The target is a C1q-like domain-containing protein from Paenibacillus harenae, and the sequence shown may be just one domain of it.

Target sequence: MISKQALRKKMLTSGLGKKCGPIRHKAKRPVLCKRKGSAFSAVSNADQPISQFIQVQFNQEVFDLNNEYNPATSIFTARRSGIYVLFASINYLPATDVAGVVAIAIFANESILVDSEAIRLNGTIVSVTGIVQLRAGDRVGVFAAVSDGSGVIDPFNTRFEGSRVQ

Starting minibinder sequence: SEEEDRRRFAEGVQAMRDNPEPQLAPDLRRELQAAMAKARDSLEQFRVLHKFLGRNAMRQMAASEAAQQ

Computed backbone of the complex, before any changes:
Amino acid sequence: MISKQALRKKMLTSGLGKKCGPIRHKAKRPVLCKRKGSAFSAVSNADQPISQFIQVQFNQEVFDLNNEYNPATSIFTARRSGIYVLFASINYLPATDVAGVVAIAIFANESILVDSEAIRLNGTIVSVTGIVQLRAGDRVGVFAAVSDGSGVIDPFNTRFEGSRVQ
Amino acid sequence: SEEEDRRRFAEGVQAMRDNPEPQLAPDLRRELQAAMAKARDSLEQFRVLHKFLGRNAMRQMAASEAAQQ
Repeated sequence: MISKQALRKKMLTSGLGKKCGPIRHKAKRPVLCKRKGSAFSAVSNADQPISQFIQVQFNQEVFDLNNEYNPATSIFTARRSGIYVLFASINYLPATDVAGVVAIAIFANESILVDSEAIRLNGTIVSVTGIVQLRAGDRVGVFAAVSDGSGVIDPFNTRFEGSRVQ
Repeated sequence: SEEEDRRRFAEGVQAMRDNPEPQLAPDLRRELQAAMAKARDSLEQFRVLHKFLGRNAMRQMAASEAAQQ
């Protein structure tokens, strides 16, 4: 079975991502330099217990164009500086009907990038999106907090994805 | 009632504050205490707690990776 690391190396060393360079043609039509795309999408494949605070795990990779997402750690590491669009959502099912807050936050290193919360009596889907600047090597993770003690994060609508847009 | 809901919410935030795992680094704990003192209500306290717990977790992951080199 081909490992995730072996597949990532194969994608990184292929000619598909190495088309950027000096313009070599002064001919009748221009040749545009294409940078290798950066996009990923990951989902959860099982319930995740939450007691007050966790790093949310998105352990099933849907795709990862630039080998930037590690499903074992649920951390996205930007390989290039640029402008990224990031999205994260969780589907929270509380253990009780107690009123509370559920929140989601996207961090880059020790800095919070974007966050969102909802005040619900029952389960809720909370999501956040942002257009943010990342530097090469920035590590990005998703965290959730709940004020009502405990529950589970259900895999439906629990996603982490993004793309470099510039 | 709104009063009961506010009280239950404040109690939840206090429980989250009283049971932080993992333990915060001393500098983060001091900064958290300062930020908590400035928070205007329980919702701001909850947001502050979330931010510092996430910051601490990201720091610990970075330290763990550096130690493995």

However plausible they look, the structures and binding effects described here are all computed, and none has been measured.

The first candidate, Phe9→Leu in the binder's first helix, is predicted to boost binding. Phe9 rests against the target's Val101 and Ser147, whereas leucine only grazes them. Elsewhere, binder Asn19 gains a hydrogen bond to target Gln52, and binder Leu43 comes to lie against Val101. The smaller side chain may let the surrounding residues settle more closely onto the target. This candidate becomes the template, the design on which further edits are made.

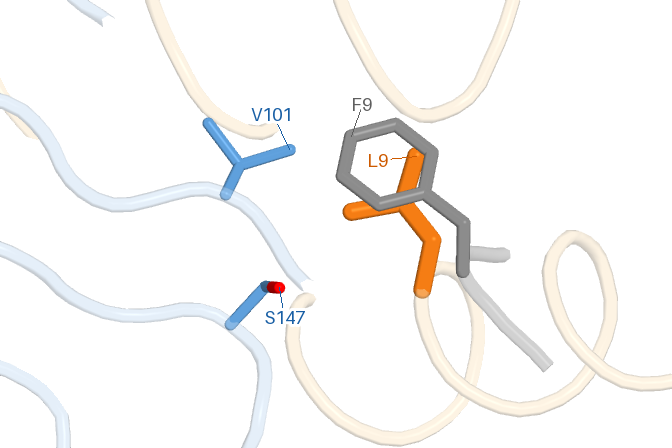
Phe9→Leu beside target Val101 and Ser147, with the old side chain in gray, the new one in orange and the target's residues in blue. Dashes in these pictures mark polar contacts in a single prediction; the text goes by what most predictions agree on, which may be fewer bonds.

Arg59→Tyr, in the binder's third helix, is strongly disfavored by the calculation. Arg59 lies against target Glu110 and forms a salt bridge with it, while tyrosine makes no lasting contact with the target. A neutral ring cannot replace that charge pairing, which probably accounts for the loss.

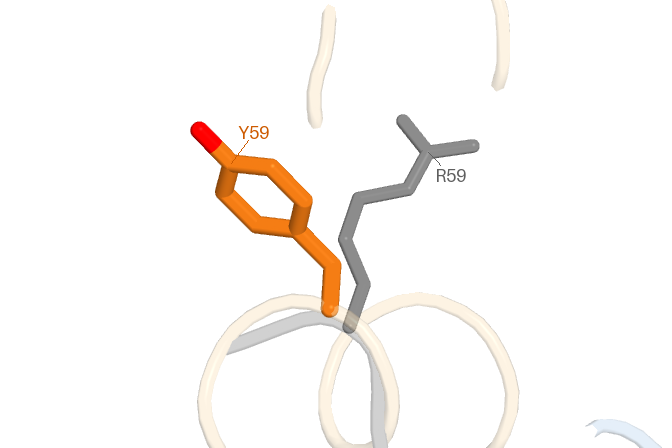
Arg59→Tyr, with the old binder laid onto the new pose and no target residue near enough to draw.

With Met58→Glu, predicted binding is greatly reduced. Met58, also in the third helix, nestles among the target's Ile75, Phe107, Asn109, Arg139 and Phe143. The glutamate variant cannot be placed on the target with confidence. Despite the nearby arginine, much of this patch is hydrophobic, and covering a carboxylate there is likely to be costly.

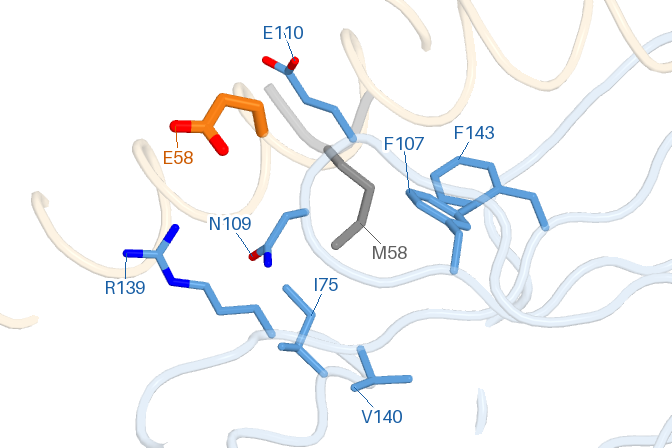
Met58→Glu among target residues including Ile75, Phe107, Arg139 and Phe143.

Met16→Tyr, in the first helix, is predicted to diminish binding. Methionine packs against target Gln52, and tyrosine keeps that contact while also reaching target Ser147. The contacts do not explain the decline, although a rigid ring may fit this polar spot less comfortably than a flexible chain. The template keeps Met16.

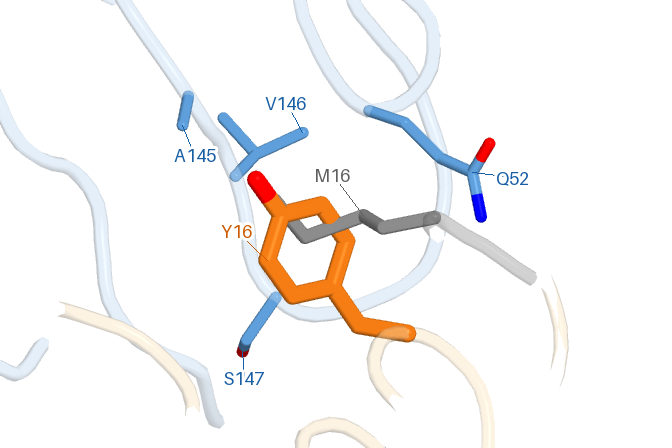
Met16→Tyr with target Gln52, Ala145, Val146 and Ser147.

Met58→Asp is predicted to destabilize the complex severely. As with glutamate, no reliable binding arrangement emerges. Aspartate brings the same charge on a shorter side chain, so it seems ill suited to replacing methionine against the target's Ile75, Phe107 and Phe143.

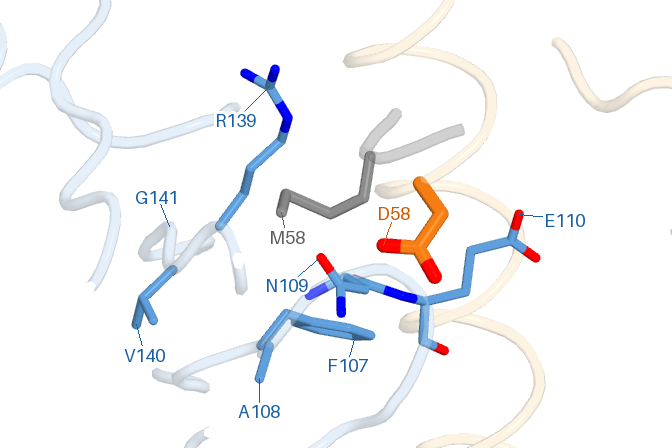
Met58→Asp, laid onto the template's pose, near target Phe107, Asn109, Glu110 and Arg139.

The calculation heavily disfavors Leu9→Lys. Although Leu9 only brushes the target's Val101 and Ser147, putting lysine there leaves the binder's placement uncertain. Both phenylalanine and leucine support a modelled complex, which suggests that the position needs a hydrophobic residue, perhaps as much for the binder's own packing as for the interface.

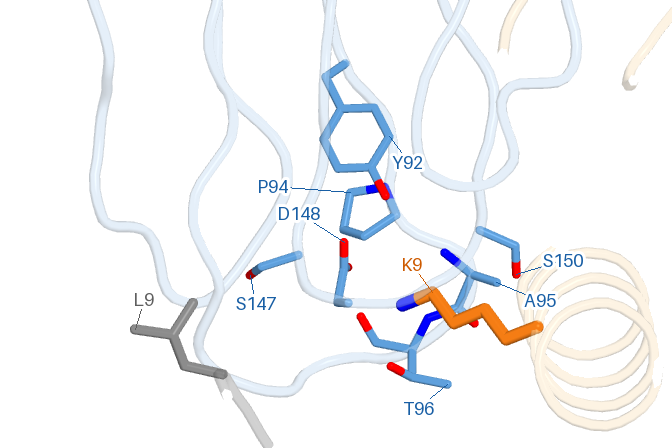
Leu9→Lys, laid onto the template's pose, near target residues including Tyr92, Pro94, Ser147 and Asp148.

Predicted binding falls sharply with Leu53→Thr, in the third helix. The binder's Leu53 leans on the ring of the target's Phe53, and threonine makes no consistent target contact. The binder shifts position, and its Asn19 loses the hydrogen bond to target Gln52. Threonine is probably too short and polar to cover the ring, and it is also a poorer helix former.

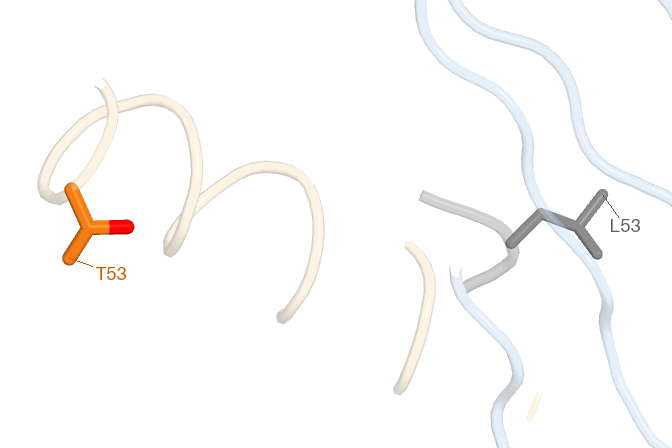
Leu53→Thr, with the old binder laid onto the new pose and no target residue close enough to show.

Met58→His is predicted to diminish binding greatly, and again the complex cannot be modelled with confidence. Histidine is usually neutral, so negative charge alone does not explain the results at this position. All three replacements are more polar than methionine, and the likely need is for a pliable, nonpolar chain that can mold itself to the target's Phe107 and Phe143.

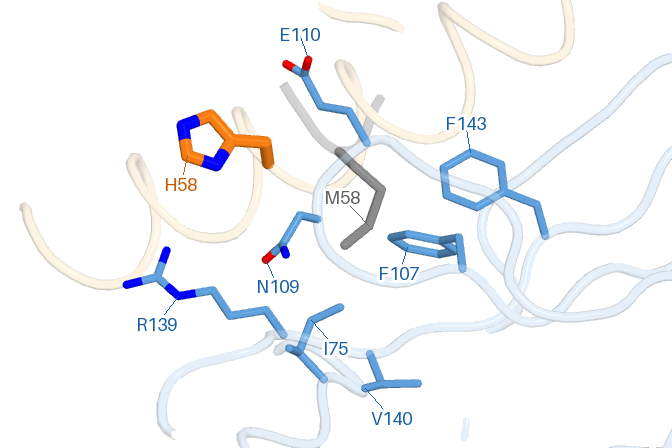
Met58→His with target Ile75, Phe107, Arg139, Phe143 and their neighbors.

For Phe46→Arg, in the third helix, predicted binding is much reduced. Phe46 covers the target's Val101, Ala103, Ala145, Val146 and Ser147, and the arginine variant finds no dependable way to dock. These small, mostly nonpolar residues offer a good bed for an aromatic ring but no acidic partner for arginine, whose charge would presumably be stranded.

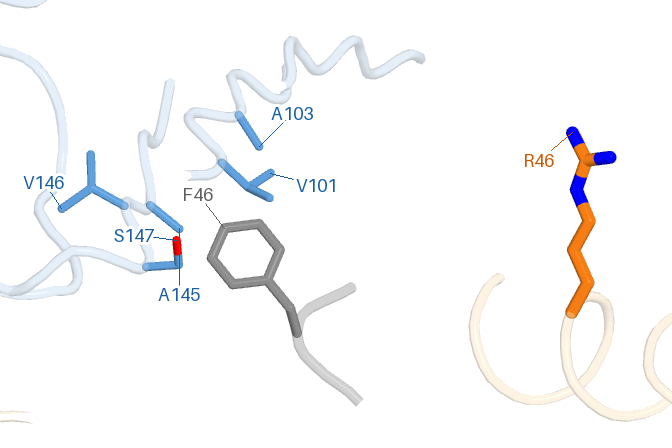
Phe46→Arg, laid onto the template's pose, over target Val101, Ala103, Ala145, Val146 and Ser147.

Gly12→Val, in the first helix, is predicted to destabilize the complex substantially. Glycine makes only glancing contact with target Ser147. Valine presses against it, but the hydrogen bond from binder Asn19 to target Gln52 disappears. A side chain here may hold the helix away from its preferred position.

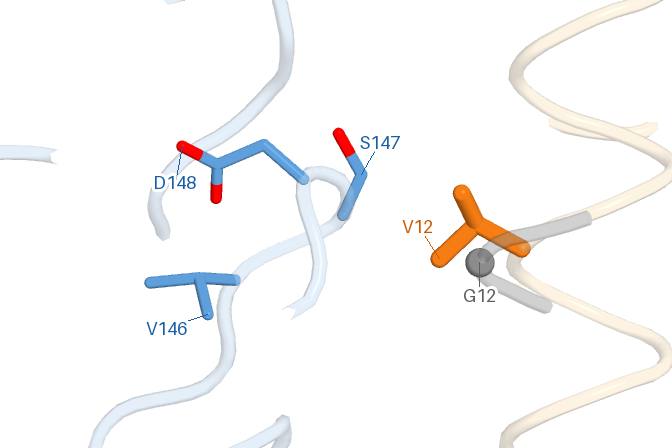
Gly12→Val next to target Val146, Ser147 and Asp148.

Leu53→Glu is also strongly disfavored by the calculation. The binder loses the leucine that meets target Phe53, and its position on the target becomes unreliable. Glutamate is longer than threonine and sits well in helices, so the shortcoming they share is most likely polarity against an aromatic surface.

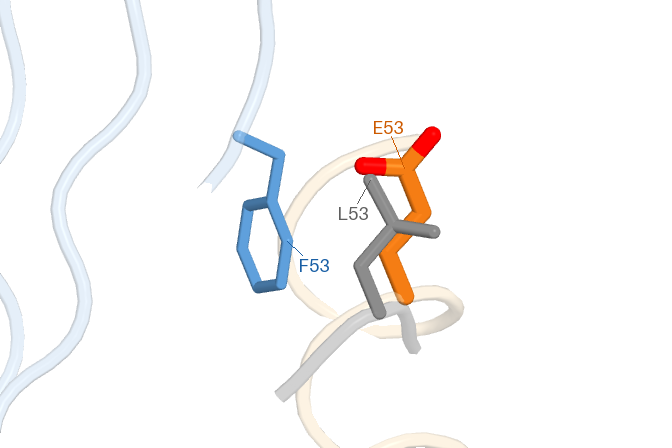
Binder edit Leu53→Glu beside the target's Phe53.

Gly12→Tyr reduces predicted binding, though less severely than valine does. Tyrosine reaches both Gln52 and Ser147 on the target, yet binder Asn19 again loses its hydrogen bond to Gln52. Size alone cannot set the penalty, since the larger residue fares better. Valine's branching next to the backbone may be especially awkward, or tyrosine's extra contact may partly compensate. Gly12 stays in the template.

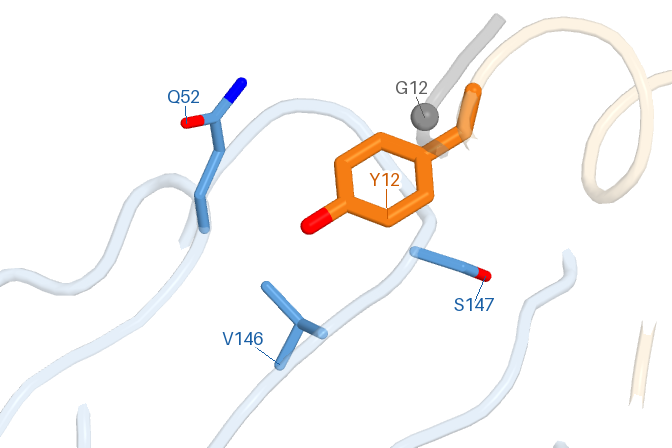
Gly12→Tyr alongside target Gln52, Val146 and Ser147.

A large drop in predicted binding follows Glu65→Arg, near the end of the third helix. Glu65 forms a salt bridge with target Arg139, whereas arginine holds no contact and would be expected to repel that residue. The disturbance spreads, with binder Asn19, Leu43 and Met58 losing their contacts to target Gln52, Val101 and Ile75, respectively. The charge pair may help keep the whole binder aligned.

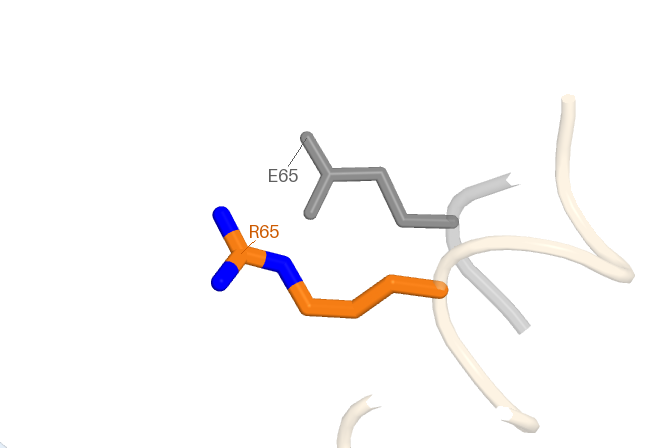
Glu65→Arg, with the old binder laid onto the new pose and no target residue within drawing range.

Arg47→Asn, in the third helix, is predicted to diminish binding. Arginine's salt bridge with target Glu117 gives way to a faint contact with target Ala118. Binder Ala15 gains a backbone hydrogen bond to target Gln52, and binder Met61 reaches target Phe143, but these apparently do not make up for the missing charge pair. The template still carries only Phe9→Leu.

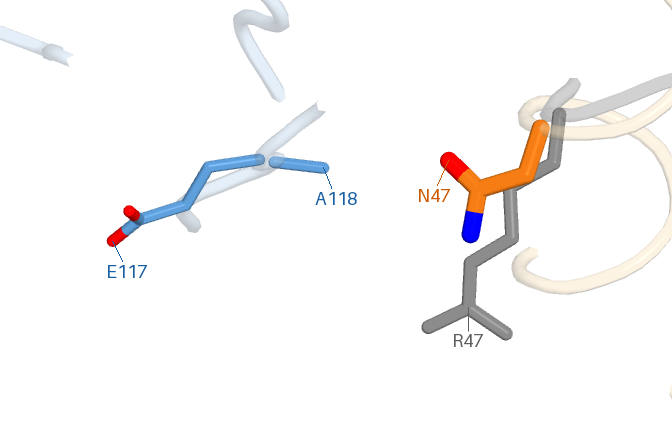
Arg47→Asn near target Glu117 and Ala118.

With His50→Phe, in the third helix, predicted binding is improved. Both rings lie against the same target residues: Phe53, Ala103, Ile104, Ala105, Phe143, Ala144 and Ala145. The gain therefore seems to come from a better chemical match. Phenylalanine is a little larger and can cover this hydrophobic strand surface without burying histidine's polar nitrogens. The edit joins Phe9→Leu in the template.

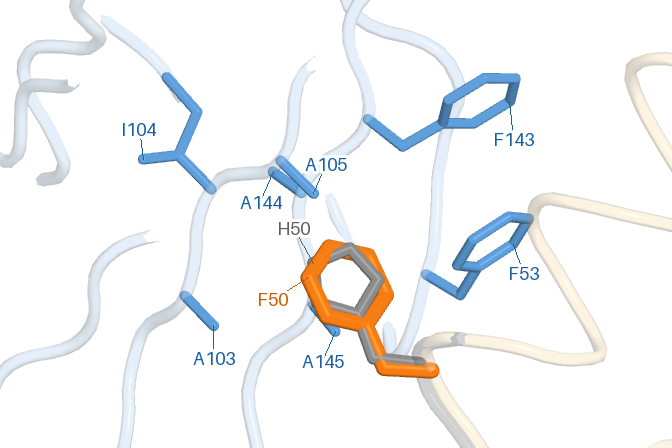
His50→Phe against target residues including Phe53, Ala103, Ala105, Phe143 and Ala145.

Arg55→Met, in the same helix, leaves predicted binding essentially unchanged. In this template, binder Arg55 lies against target Glu110 without the salt bridge it makes in the starting design. Methionine just skims the target's Phe107 and Glu110, while binder Asn19 gains packing against target Gln52. The charge appears less important here than at binder position 59, and the edit is not carried forward.

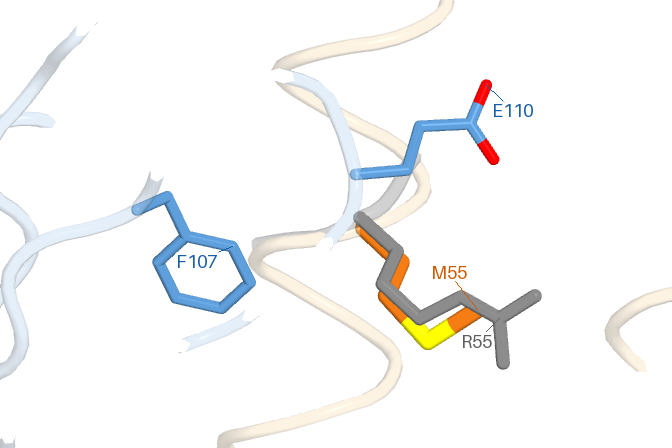
Arg55→Met beside target Phe107 and Glu110.

The calculation has no clear preference on Lys51→Arg, also in the third helix. Either residue rests against target Ile112, presumably through the hydrocarbon stretch that both have before their positive tip. Lysine is retained.

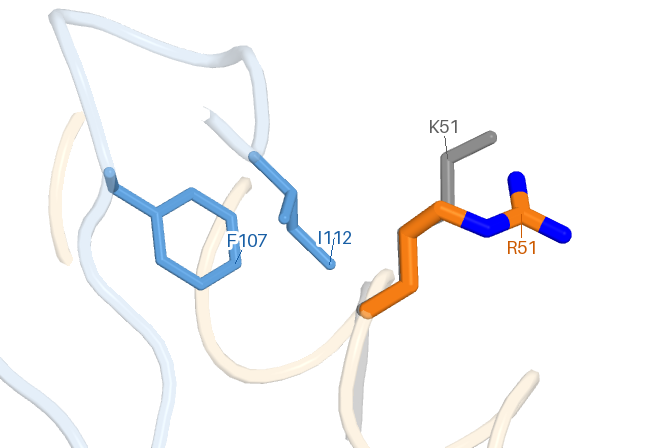
Lys51→Arg with target Phe107 and Ile112.

Predicted binding stays about level with Met16→Leu. Leucine packs against target Gln52 just as methionine does. Taken with the tyrosine result on the earlier template, this suggests that a medium-sized nonpolar chain suits the site better than a bulky ring. The template is left as it is.

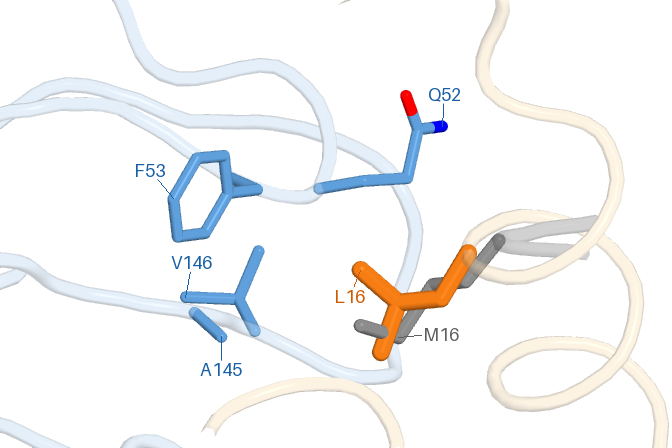
Met16→Leu near target Gln52, Phe53, Ala145 and Val146.

Arg17→Tyr, in the first helix, is predicted to stabilize the complex. Neither residue keeps any contact with the target, but new interactions appear elsewhere. Binder Arg8 forms a salt bridge with target Asp148, and binder Asn19 and Glu21, in the loop after the helix, gain backbone hydrogen bonds to target Gln52. Tyrosine may act indirectly by adjusting how the helix and loop sit, though the contacts do not show how. The edit is kept.

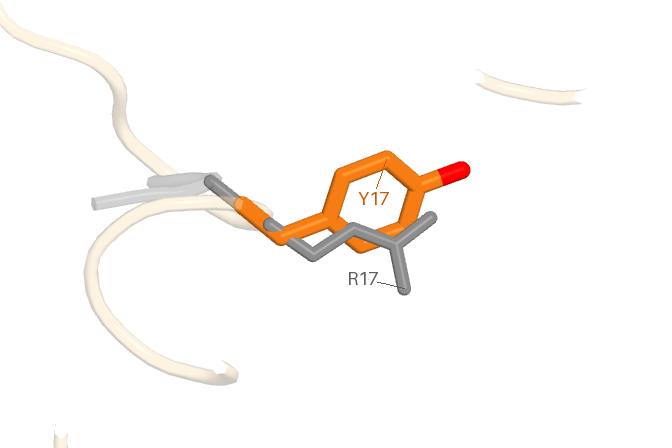
Arg17→Tyr, with no target residue near enough to be drawn.

The best design overall is Phe9→Leu + Arg17→Tyr + His50→Phe. Its predicted binding is much improved over the starting design, and its interface is modelled with confidence.

Final sequence: SEEEDRRRLAEGVQAMYDNPEPQLAPDLRRELQAAMAKARDSLEQFRVLFKFLGRNAMRQMAASEAAQQ

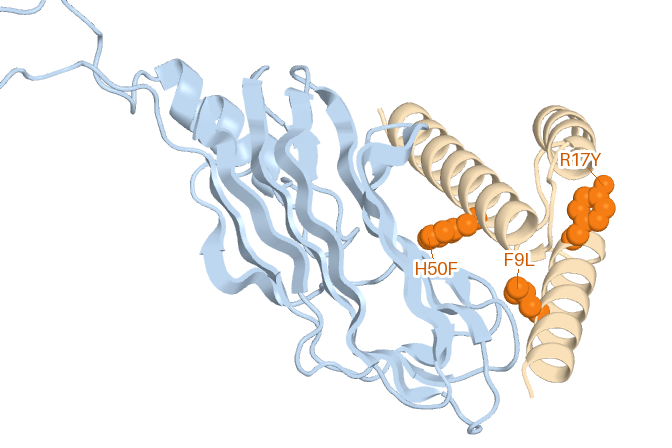
The whole final complex, with the target in pale blue, the binder in pale orange and the side chains that differ from the start as orange spheres.

Against this target, the predictions favor a helix that lays nonpolar side chains across the exposed strands. On the binder, that means Phe46 over target Val101 and Ala145, Phe50 over target Ala103, Ala105 and Phe143, Leu53 against target Phe53, and Met58 among target Ile75, Phe107 and Phe143. Charged or polar residues are disfavored at all four positions, even when a complementary charge lies nearby.

Around that patch, the predictions favor keeping the salt bridges from binder Arg47 to target Glu117, binder Arg59 to target Glu110, and binder Glu65 to target Arg139. Binder positions 51 and 55 look more forgiving, although only one alternative is tested at each.

In the binder's first helix, the calculation prefers leucine at position 9, glycine at 12, methionine or leucine at 16, and tyrosine at 17, with the following loop able to hydrogen-bond to target Gln52. It disfavors lysine at 9, valine or tyrosine at 12, and tyrosine at 16. In this helix, side chains that reach more of the target are not predicted to help, and the favored edits appear to work by letting other binder residues make contact.